# Nanobody substitutions against metallo-beta-lactamase domain-containing protein 1

The target is metallo-beta-lactamase domain-containing protein 1.

Target sequence: MAEVKVLIEGVHEEKGNKKLKASSTITLIKSDKNIIVDTGSFSDGQKIIDALAKDYLKPEDIDIVVLTHLHIDHTRNTNIFSNAVLYVKHSNSGAKWNISDTTVEAAEFDNLQIAKDVKTILTPGHFPFHISVVVNTQKGVVVIAGDAISKKDALGNIPRFQWNNEEYLRSQKKILDIADYIIPGHGKMFKVEK

Starting nanobody, numbered sequentially along the chain: EVQLVESGGGLVQPGGSLRLSCAASGRTIRTYRMGWFRQAPGQEREFVALIGPKGRSTDYSDSAKGRFTISRDNAKNTVYLQMNSLKPEDTGVYFCAALGFFDTGSHYWGQGTQVTVSS

In silico complex, binder last:
């Protein structure tokens, strides 16, 4: 079974006067491949490097980077993963980018297995081209939701900044139907109450 | 699930050498930190050596530094401990471990192999 942890807990804090501090949760998956899901905001680069080193990893040891969507606070450190293939849906089709040489091929992310015990699913609503990552672990199914579930208290509410509210609620239900645990777009892992 | 089987232990005179092997099955170890630990009779299991998933980074206990070398061959799904200049204090059961995340992970243990250093 794969293992998953929050490498860097994301933040989403209103600072008043129309200011917001935002960075995504950054998640590390261990399976037959080392996988990062989302890459945080501008200031997170050294934090990522330092956190990986505790597991005896460097950014160049990461095999796959998945971006849940293309908002700035999820994407800013992707380039440090120099040997990774980037999985991202940036249009009606998805893409796999070899970061080292910037080559690209088309991909479909609906239930795509990307590593042992790890797959992508489509979760539009917050963003039109949004994906989540499903991880089978010994303790249950963990879904790395991205901003399909931005934080625990977003369940049952519609936060601002949704592309489509109906799609958002549908994607959230899709996640809740399969997850034992959720890693939200900005926060710690939490258990789904049944 | 990772299953680990140690081999290469035995009886050796002080100053001698042994090479321990840890064969892994059920899952590739290429993403795991791997370690060697030992337990002498009546004592707690103690850290000996650690190697990162890619084999670049290693750590050793103070008693192992300069005498022991941990290595790995991910293609063979195997980890090694080269033990040189062995001392009676090195006597014990040597365990291989596949280590989860440093702060939240589960660990997988082998059954151990006996190393005895005596004249």
């Amino acid at each position: 079974m794969a293992e998953v942890k929050v490498l860097i807990e994301g933040v989403h804090e209103e600072k008043g006067n129309k200011k917001l501090k935002a960075s995504s949760t950054i998640t590390l998956i261990k399976s037959d491949k080392n996988i990062i899901v989302d890459t945080g905001s501008f200031s997170d680069g050294q934090k990522i490097i330092d956190a990986l080193a505790k597991d005896y990893l460097k950014p160049e040891d990461i095999d796959i980077v998945v971006l849940t969507h293309l908002h700035i606070d999820h994407t800013r450190n992707t380039n440090i993963f120099s040997n990774a293939v980037l999985y991202v849906k940036h249009s009606n089709s998805g893409a796999k980018w070899n970061i080292s040489d910037t080559t690209v091929e088309a991909a479909e992310f609906d239930n795509l297995q990307i590593a042992k015990d790890v797959k992508t699913i489509l979760t539009p609503g917050h963003f039109p081209f949004h994906i989540s990552v499903v991880v089978n672990t010994q303790k249950g199914v963990v879904v790395i939701a991205g901003d399909a579930i931005s934080k625990k208290d977003a369940l049952g509410n519609i936060p601002r900044f949704q592309w489509n509210n109906e799609e958002y609620l549908r994607s959230q239900k899709k996640i809740l139907d399969i997850a034992d645990y959720i890693i939200p777009g900005h926060g710690k892992m939490f258990k789904v109450e049944k | 699930e990772v299953q680990l089987v140690e081999s290469g232990g035995g009886l050796v005179q002080p100053g001698g050498s042994l090479r321990l092997s840890c064969a892994a099955s059920g899952r590739t170890i290429r993403t795991y930190r791997m370690g060697w630990f030992r337990q002498a009779p009546g004592q707690e299991r103690e850290f000996v050596a650690l190697i990162g998933p890619k084999g670049r980074s290693t750590d050793y206990s103070d008693s192992a530094k300069g005498r022991f070398t941990i290595s790995r061959d991910n293609a063979k799904n195997t980890v090694y401990l080269q033990m040189n200049s062995l001392k009676p204090e090195d006597t014990g059961v040597y365990f291989c471990a596949a280590l989860g995340f440093f702060d939240t992970g589960s660990h997988y243990w082998g059954q151990g192999t006996q190393v005895t250093v005596s004249s």

All structures and binding effects described here are computer predictions, not laboratory measurements.

## Step 1: T104E

With T104E in CDR3, the modelled interface deteriorates sharply. The binder's Thr104 only grazes target Lys5, and a glutamate might seem a natural partner for that lysine. However, the variant cannot be placed reliably on the target, so there are no new contacts to explain the loss. The starting nanobody remains the working design.

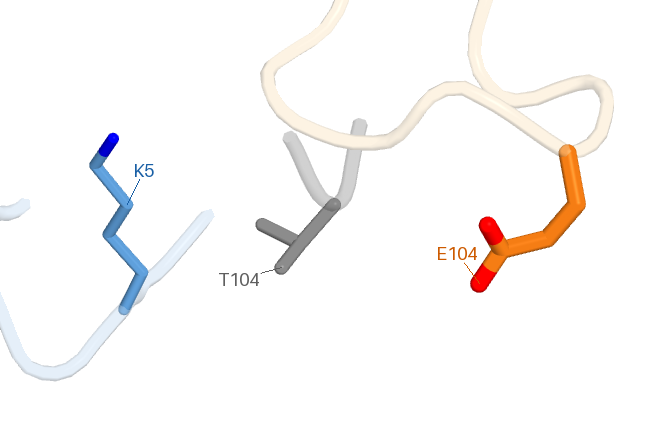
T104E near target Lys5, with the variant laid onto the earlier pose; the old side chain is gray, the new one orange and target residues blue. In every panel, a dashed line is a polar contact in that particular model; the discussion ignores those that don't recur across predictions.

## Step 2: Y32D

Y32D, in CDR1, scores far below the working design and is dropped. The binder's Tyr32 rests against target Lys30, whereas the aspartate variant has no dependable binding pose. A plausible reading is that the broad ring offers the long lysine side chain a surface that a short carboxylate cannot replace, despite its complementary charge.

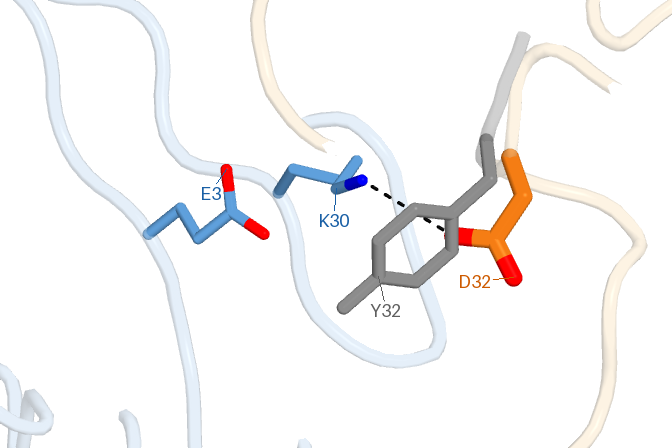
Y32D, shown with target Glu3 and Lys30.

## Step 3: F102H

The CDR3 substitution F102H is expected to enhance affinity. The binder's Phe102 lies against target Lys54 and hydrogen-bonds through its backbone to target Asp55. Histidine keeps both interactions and adds hydrogen bonds to target Lys5 and Asp55, suggesting that this charged patch prefers a polar side chain to a plain hydrocarbon ring. Although binder Asp59 loses its hydrogen bond to target Tyr56, His102 joins the working design.

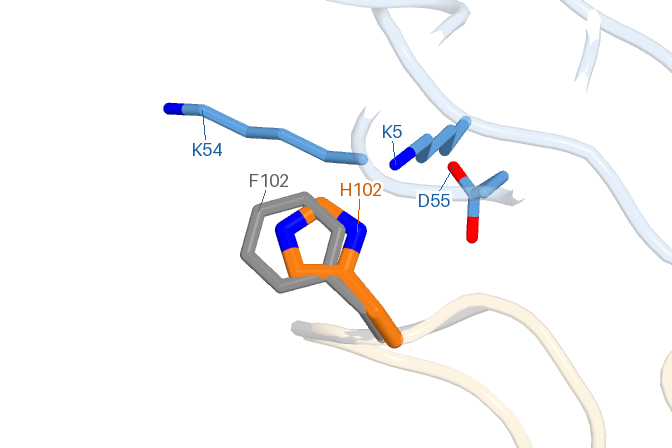
F102H, shown with target Lys5, Lys54 and Asp55.

## Step 4: K54G

After K54G in CDR2, the modelled interaction gets stronger. The binder's Lys54 leans on target Asp61 without forming a salt bridge, and glycine leaves almost no contact there.

The benefit seems to come from the neighbors. Binder Arg56 now reaches target Glu60 and escapes a close approach to the like-charged target Lys58, while binder Asp59 settles against target Tyr56 and regains its hydrogen bond. Glycine may give the loop freedom to seat itself better, and it is carried forward.

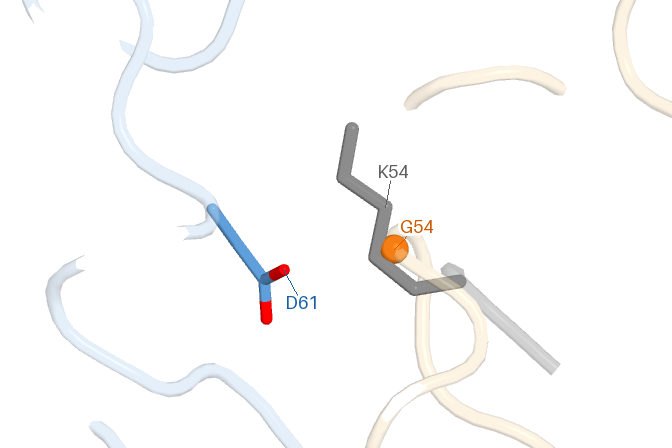
K54G, shown with target Asp61.

## Step 5: S57L

S57L, also in CDR2, is computed to be favorable. The binder's Ser57 touches only target Tyr56, while leucine extends the contact to target Lys58. The larger nonpolar side chain probably covers more of the tyrosine ring and the lysine's hydrocarbon stem. The working design now carries Gly54, Leu57 and His102.

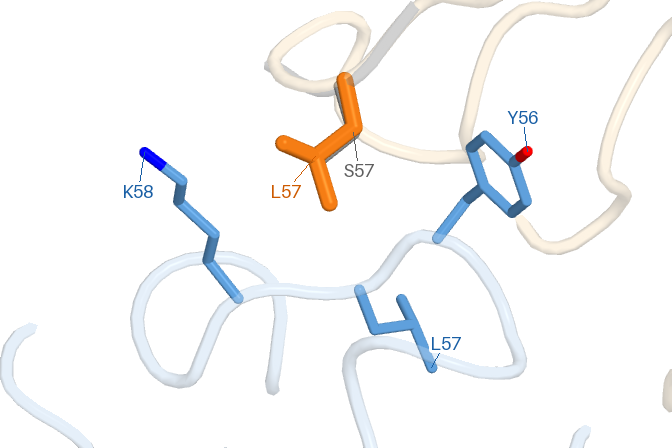
S57L, shown with target Tyr56, Leu57 and Lys58.

## Step 6: G54S/F101Q

Combining G54S in CDR2 with F101Q in CDR3 is expected to reduce affinity greatly. The binder's Gly54 hardly meets the target, but its Phe101 spreads across target Glu3, Val4, Lys5, Leu28 and Lys30. The variant yields no trustworthy pose. Putting a polar amide on that strand surface is the likelier cause, though serine could also restrict CDR2, and this step cannot separate the two. Neither is kept.

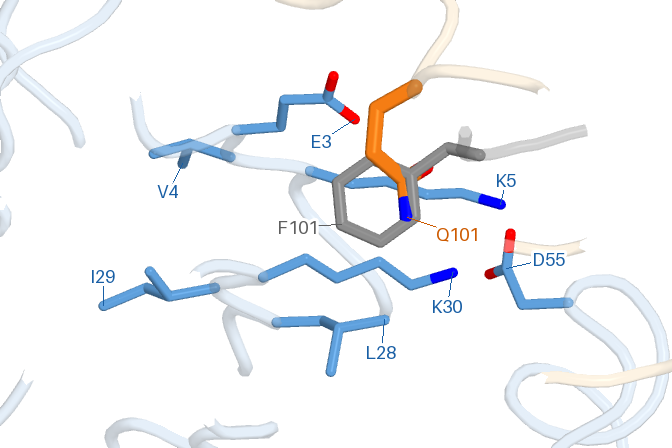
F101Q, shown with target Glu3, Val4, Lys5, Leu28, Ile29, Lys30 and Asp55.

## Step 7: T28Q/T31A

The CDR1 pair T28Q/T31A scores below the working design. Binder Gln28 touches target Asp32 just as threonine does. The bigger change is at binder Thr31, which nestles along the target from Lys30 to Asn34 and hydrogen-bonds to the backbone of target Ser31. Alanine retains only Lys30, with a backbone hydrogen bond to it.

Binder Arg30 also trades its hydrogen bond to the target's Asp32 backbone for one to the Asp61 backbone, and binder Arg27 gains a salt bridge to target Asp117. The lost threonine contacts may outweigh these gains, but neither substitution is tested alone. Both are discarded.

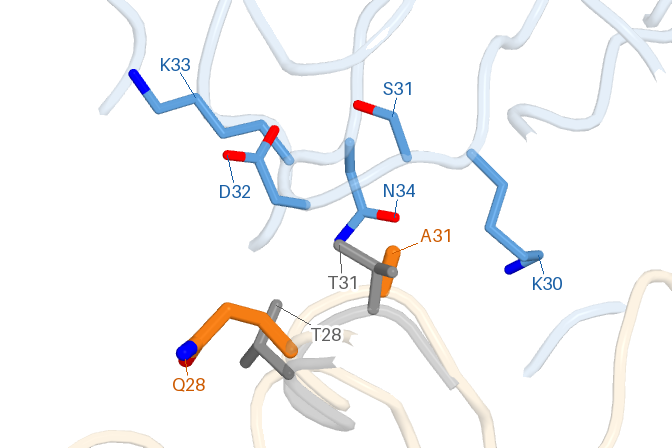
T31A and T28Q, shown with target Lys30, Ser31, Asp32, Lys33 and Asn34.

## Step 8: P53V

P53V in CDR2 makes the modelled interaction weaker. The binder's Pro53 sits against target Tyr56 and Leu57. Valine keeps Leu57 but exchanges the tyrosine for target Asp61, a poorer partner for a nonpolar group. Binder Arg56 also loses touch with target Glu60, and CDR1 contacts shift. Proline's rigid ring probably helps hold the loop against Tyr56, and it stays.

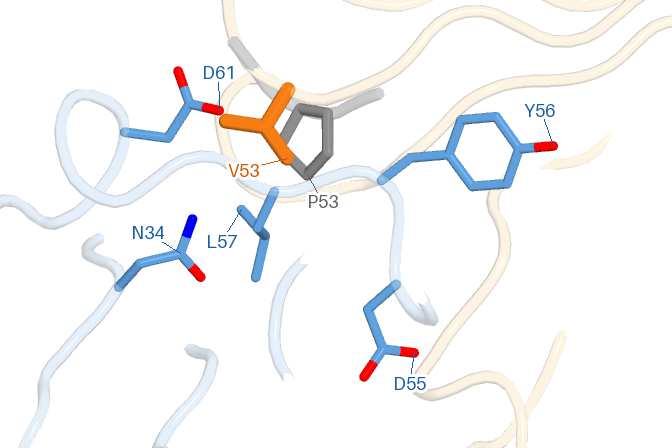
P53V, shown with target Asn34, Asp55, Tyr56, Leu57 and Asp61.

## Step 9: M34T/H102R

The modelled interface improves with M34T in CDR1 and H102R in CDR3. Binder position 34 makes no persistent target contact as either residue. At binder position 102, histidine's contacts with target Lys54 and Asp55 give way to an arginine salt bridge with Asp55 and a hydrogen bond to the Lys54 backbone.

Elsewhere, binder Tyr32 gains a hydrogen bond to target Lys30, binder Leu57 reaches target Ala53, and the binder's Phe101 backbone bonds to target Glu3. The salt bridge between binder Asp103 and target Lys5 is lost. Arginine is a chemically attractive explanation for the gain, but Thr34 could contribute indirectly. Both enter the working design.

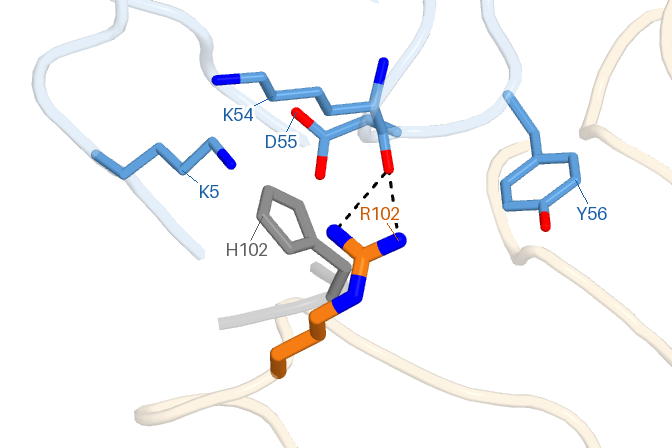
H102R, shown with target Lys5, Lys54, Asp55 and Tyr56.

## Step 10: R33K/L57F

R33K in CDR1 together with L57F in CDR2 is computed to be unfavorable. The binder's Arg33 lies across target Asp55 and Tyr56, whereas lysine reaches only Tyr56. Binder Phe57 meets the same target residues as leucine (Ala53, Tyr56, Leu57 and Lys58), so its bulk adds no new partner. The hydrogen bond from binder Tyr32 to target Lys30 also disappears. Losing arginine's broad, flat end may matter, although a poorer phenylalanine fit cannot be excluded. The working design is unchanged.

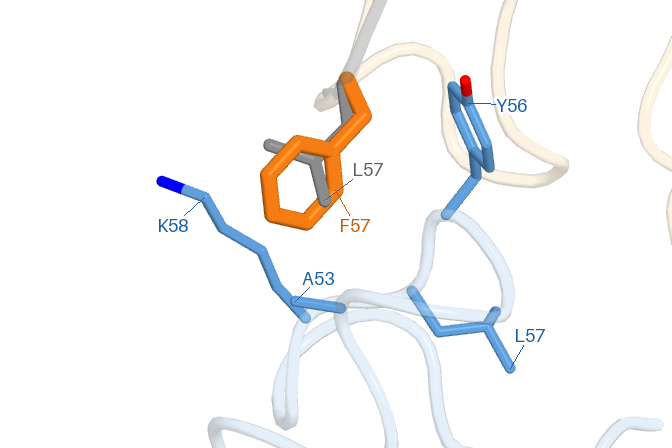
L57F, shown with target Ala53, Tyr56, Leu57 and Lys58.

## Step 11: F101L

F101L in CDR3 leaves predicted affinity about the same. Leucine covers the same target residues as phenylalanine (Glu3, Val4, Lys5, Leu28 and Lys30) and preserves the backbone hydrogen bond to Glu3. Binder Arg102 picks up backbone hydrogen bonds to target Lys5 and Asp55, without a clear net benefit. The site seems to need hydrophobic bulk more than an aromatic ring. Phe101 is retained.

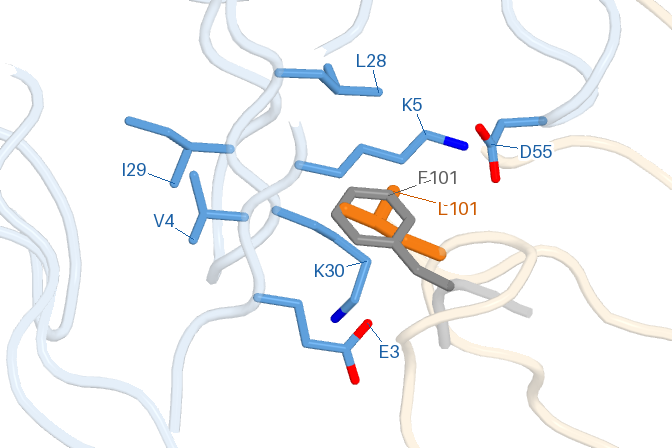
F101L, shown with target Glu3, Val4, Lys5, Leu28, Ile29, Lys30 and Asp55.

## Step 12: R33S

With R33S in CDR1, the modelled interaction gets much weaker. Serine hydrogen-bonds to the backbone of target Asp55 but gives up arginine's packing against Asp55 and Tyr56. Target Lys30 also loses its packing with binder Thr31 and its hydrogen bond with binder Tyr32, though it gains one to the Thr31 backbone. A small polar residue apparently cannot stand in for arginine's reach and surface, so Arg33 stays.

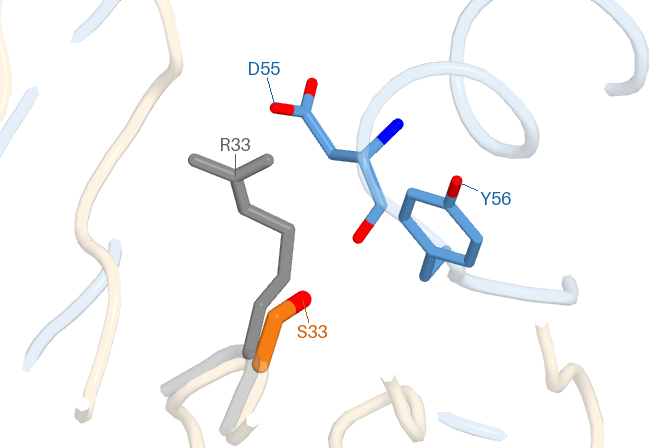
R33S, shown with target Asp55 and Tyr56.

## Step 13: G105R

G105R in CDR3 is expected to reduce affinity and is not adopted. The binder's Gly105 just brushes target Glu3, yet arginine finds no stable contact with that acid or any other target residue. Next door, binder Ser106 loses its hydrogen bonds to target Glu3 and Gln138, and binder Tyr32 loses its bond to target Lys30. A new bond from binder Thr104 to Glu3 seems insufficient compensation. Glycine may permit a loop shape that arginine disturbs.

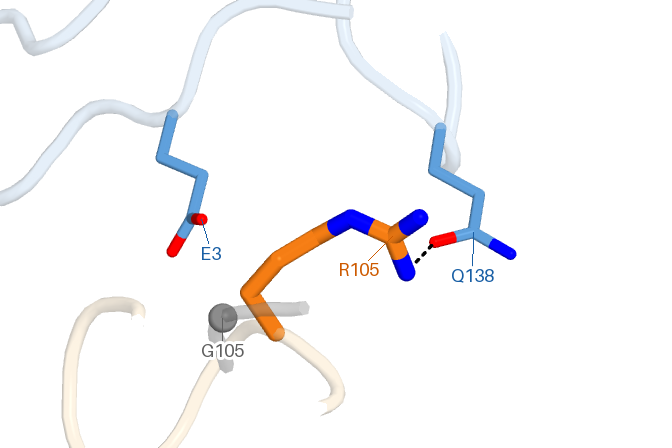
G105R, shown with target Glu3 and Gln138.

## Step 14: L57S

When L57S restores the original CDR2 serine, the modelled interface deteriorates. Serine touches and hydrogen-bonds to target Lys58 but gives up leucine's contacts with target Ala53, Tyr56 and Leu57. CDR1 rearranges too, gaining backbone-mediated hydrogen bonds while losing contacts with target Lys30 and Asp55. In agreement with step 5, nonpolar coverage appears more valuable here than a hydrogen bond. The working design keeps leucine.

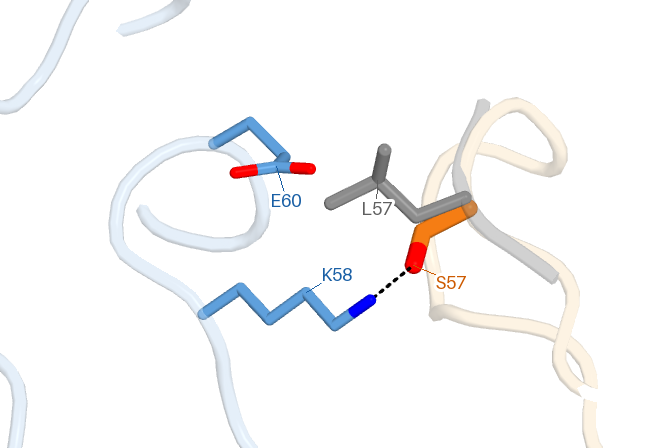
L57S, shown with target Lys58 and Glu60, with the old binder laid onto the new pose.

## Step 15: S106T

S106T in CDR3 scores roughly level with the working design. Both residues hydrogen-bond to target Gln138 and, through their backbone, to target Glu3. The extra methyl group appears to be tolerated without adding anything, so Ser106 remains.

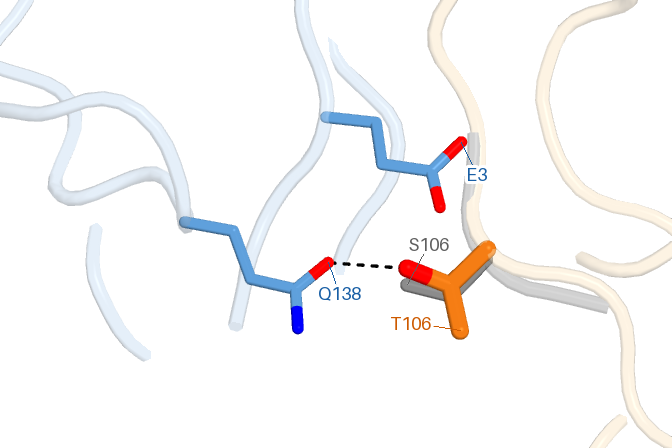
S106T, shown with target Glu3 and Gln138.

## The final design and what the target wants

The best design is the one from step 9, carrying M34T/K54G/S57L/F102R relative to the start. It scores far above the starting nanobody, and its interface is predicted with confidence.

Final sequence: EVQLVESGGGLVQPGGSLRLSCAASGRTIRTYRTGWFRQAPGQEREFVALIGPGGRLTDYSDSAKGRFTISRDNAKNTVYLQMNSLKPEDTGVYFCAALGFRDTGSHYWGQGTQVTVSS

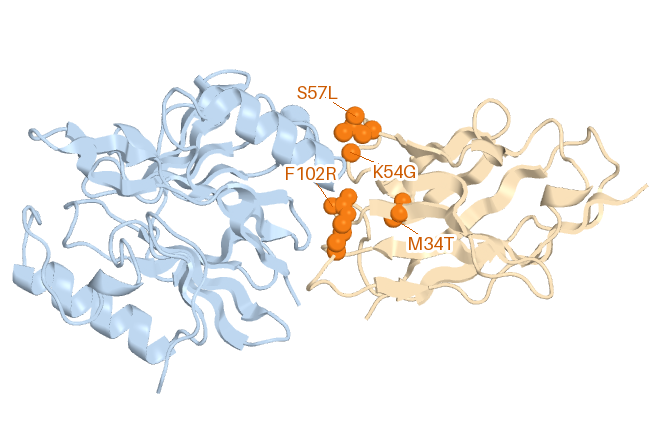
The final complex, with the target pale blue, the binder pale orange and side chains that differ from the start as orange spheres.

The predictions favor nonpolar coverage of two target surfaces. The strands around target Val4 and Leu28 take phenylalanine or leucine at binder position 101. The region around target Tyr56 is covered by the binder's Arg33, Leu50, Pro53 and Leu57, with a hydrogen bond from its Asp59.

Polar contacts surround these patches. Target Asp55 suits a hydrogen-bonding or positive residue at binder position 102, with arginine in the best design. Binder Arg30 and Arg56 form salt bridges with target Asp63 and Asp61, respectively, though neither is varied here. Binder Thr31 and Tyr32 hold the stretch beginning at target Lys30, and serine or threonine at binder position 106 serves target Glu3 and Gln138. Glycine is favored at binder positions 54 and 105, probably for loop shape.

The predictions argue against shrinking the binder's Arg33 or Leu57 to serine, swapping its Pro53 for valine and, less certainly, putting glutamine at 101 or alanine at 31. They also warn against adding a charge simply because an opposite one is nearby: Asp32, Glu104 and Arg105 on the binder are all computed to be unfavorable.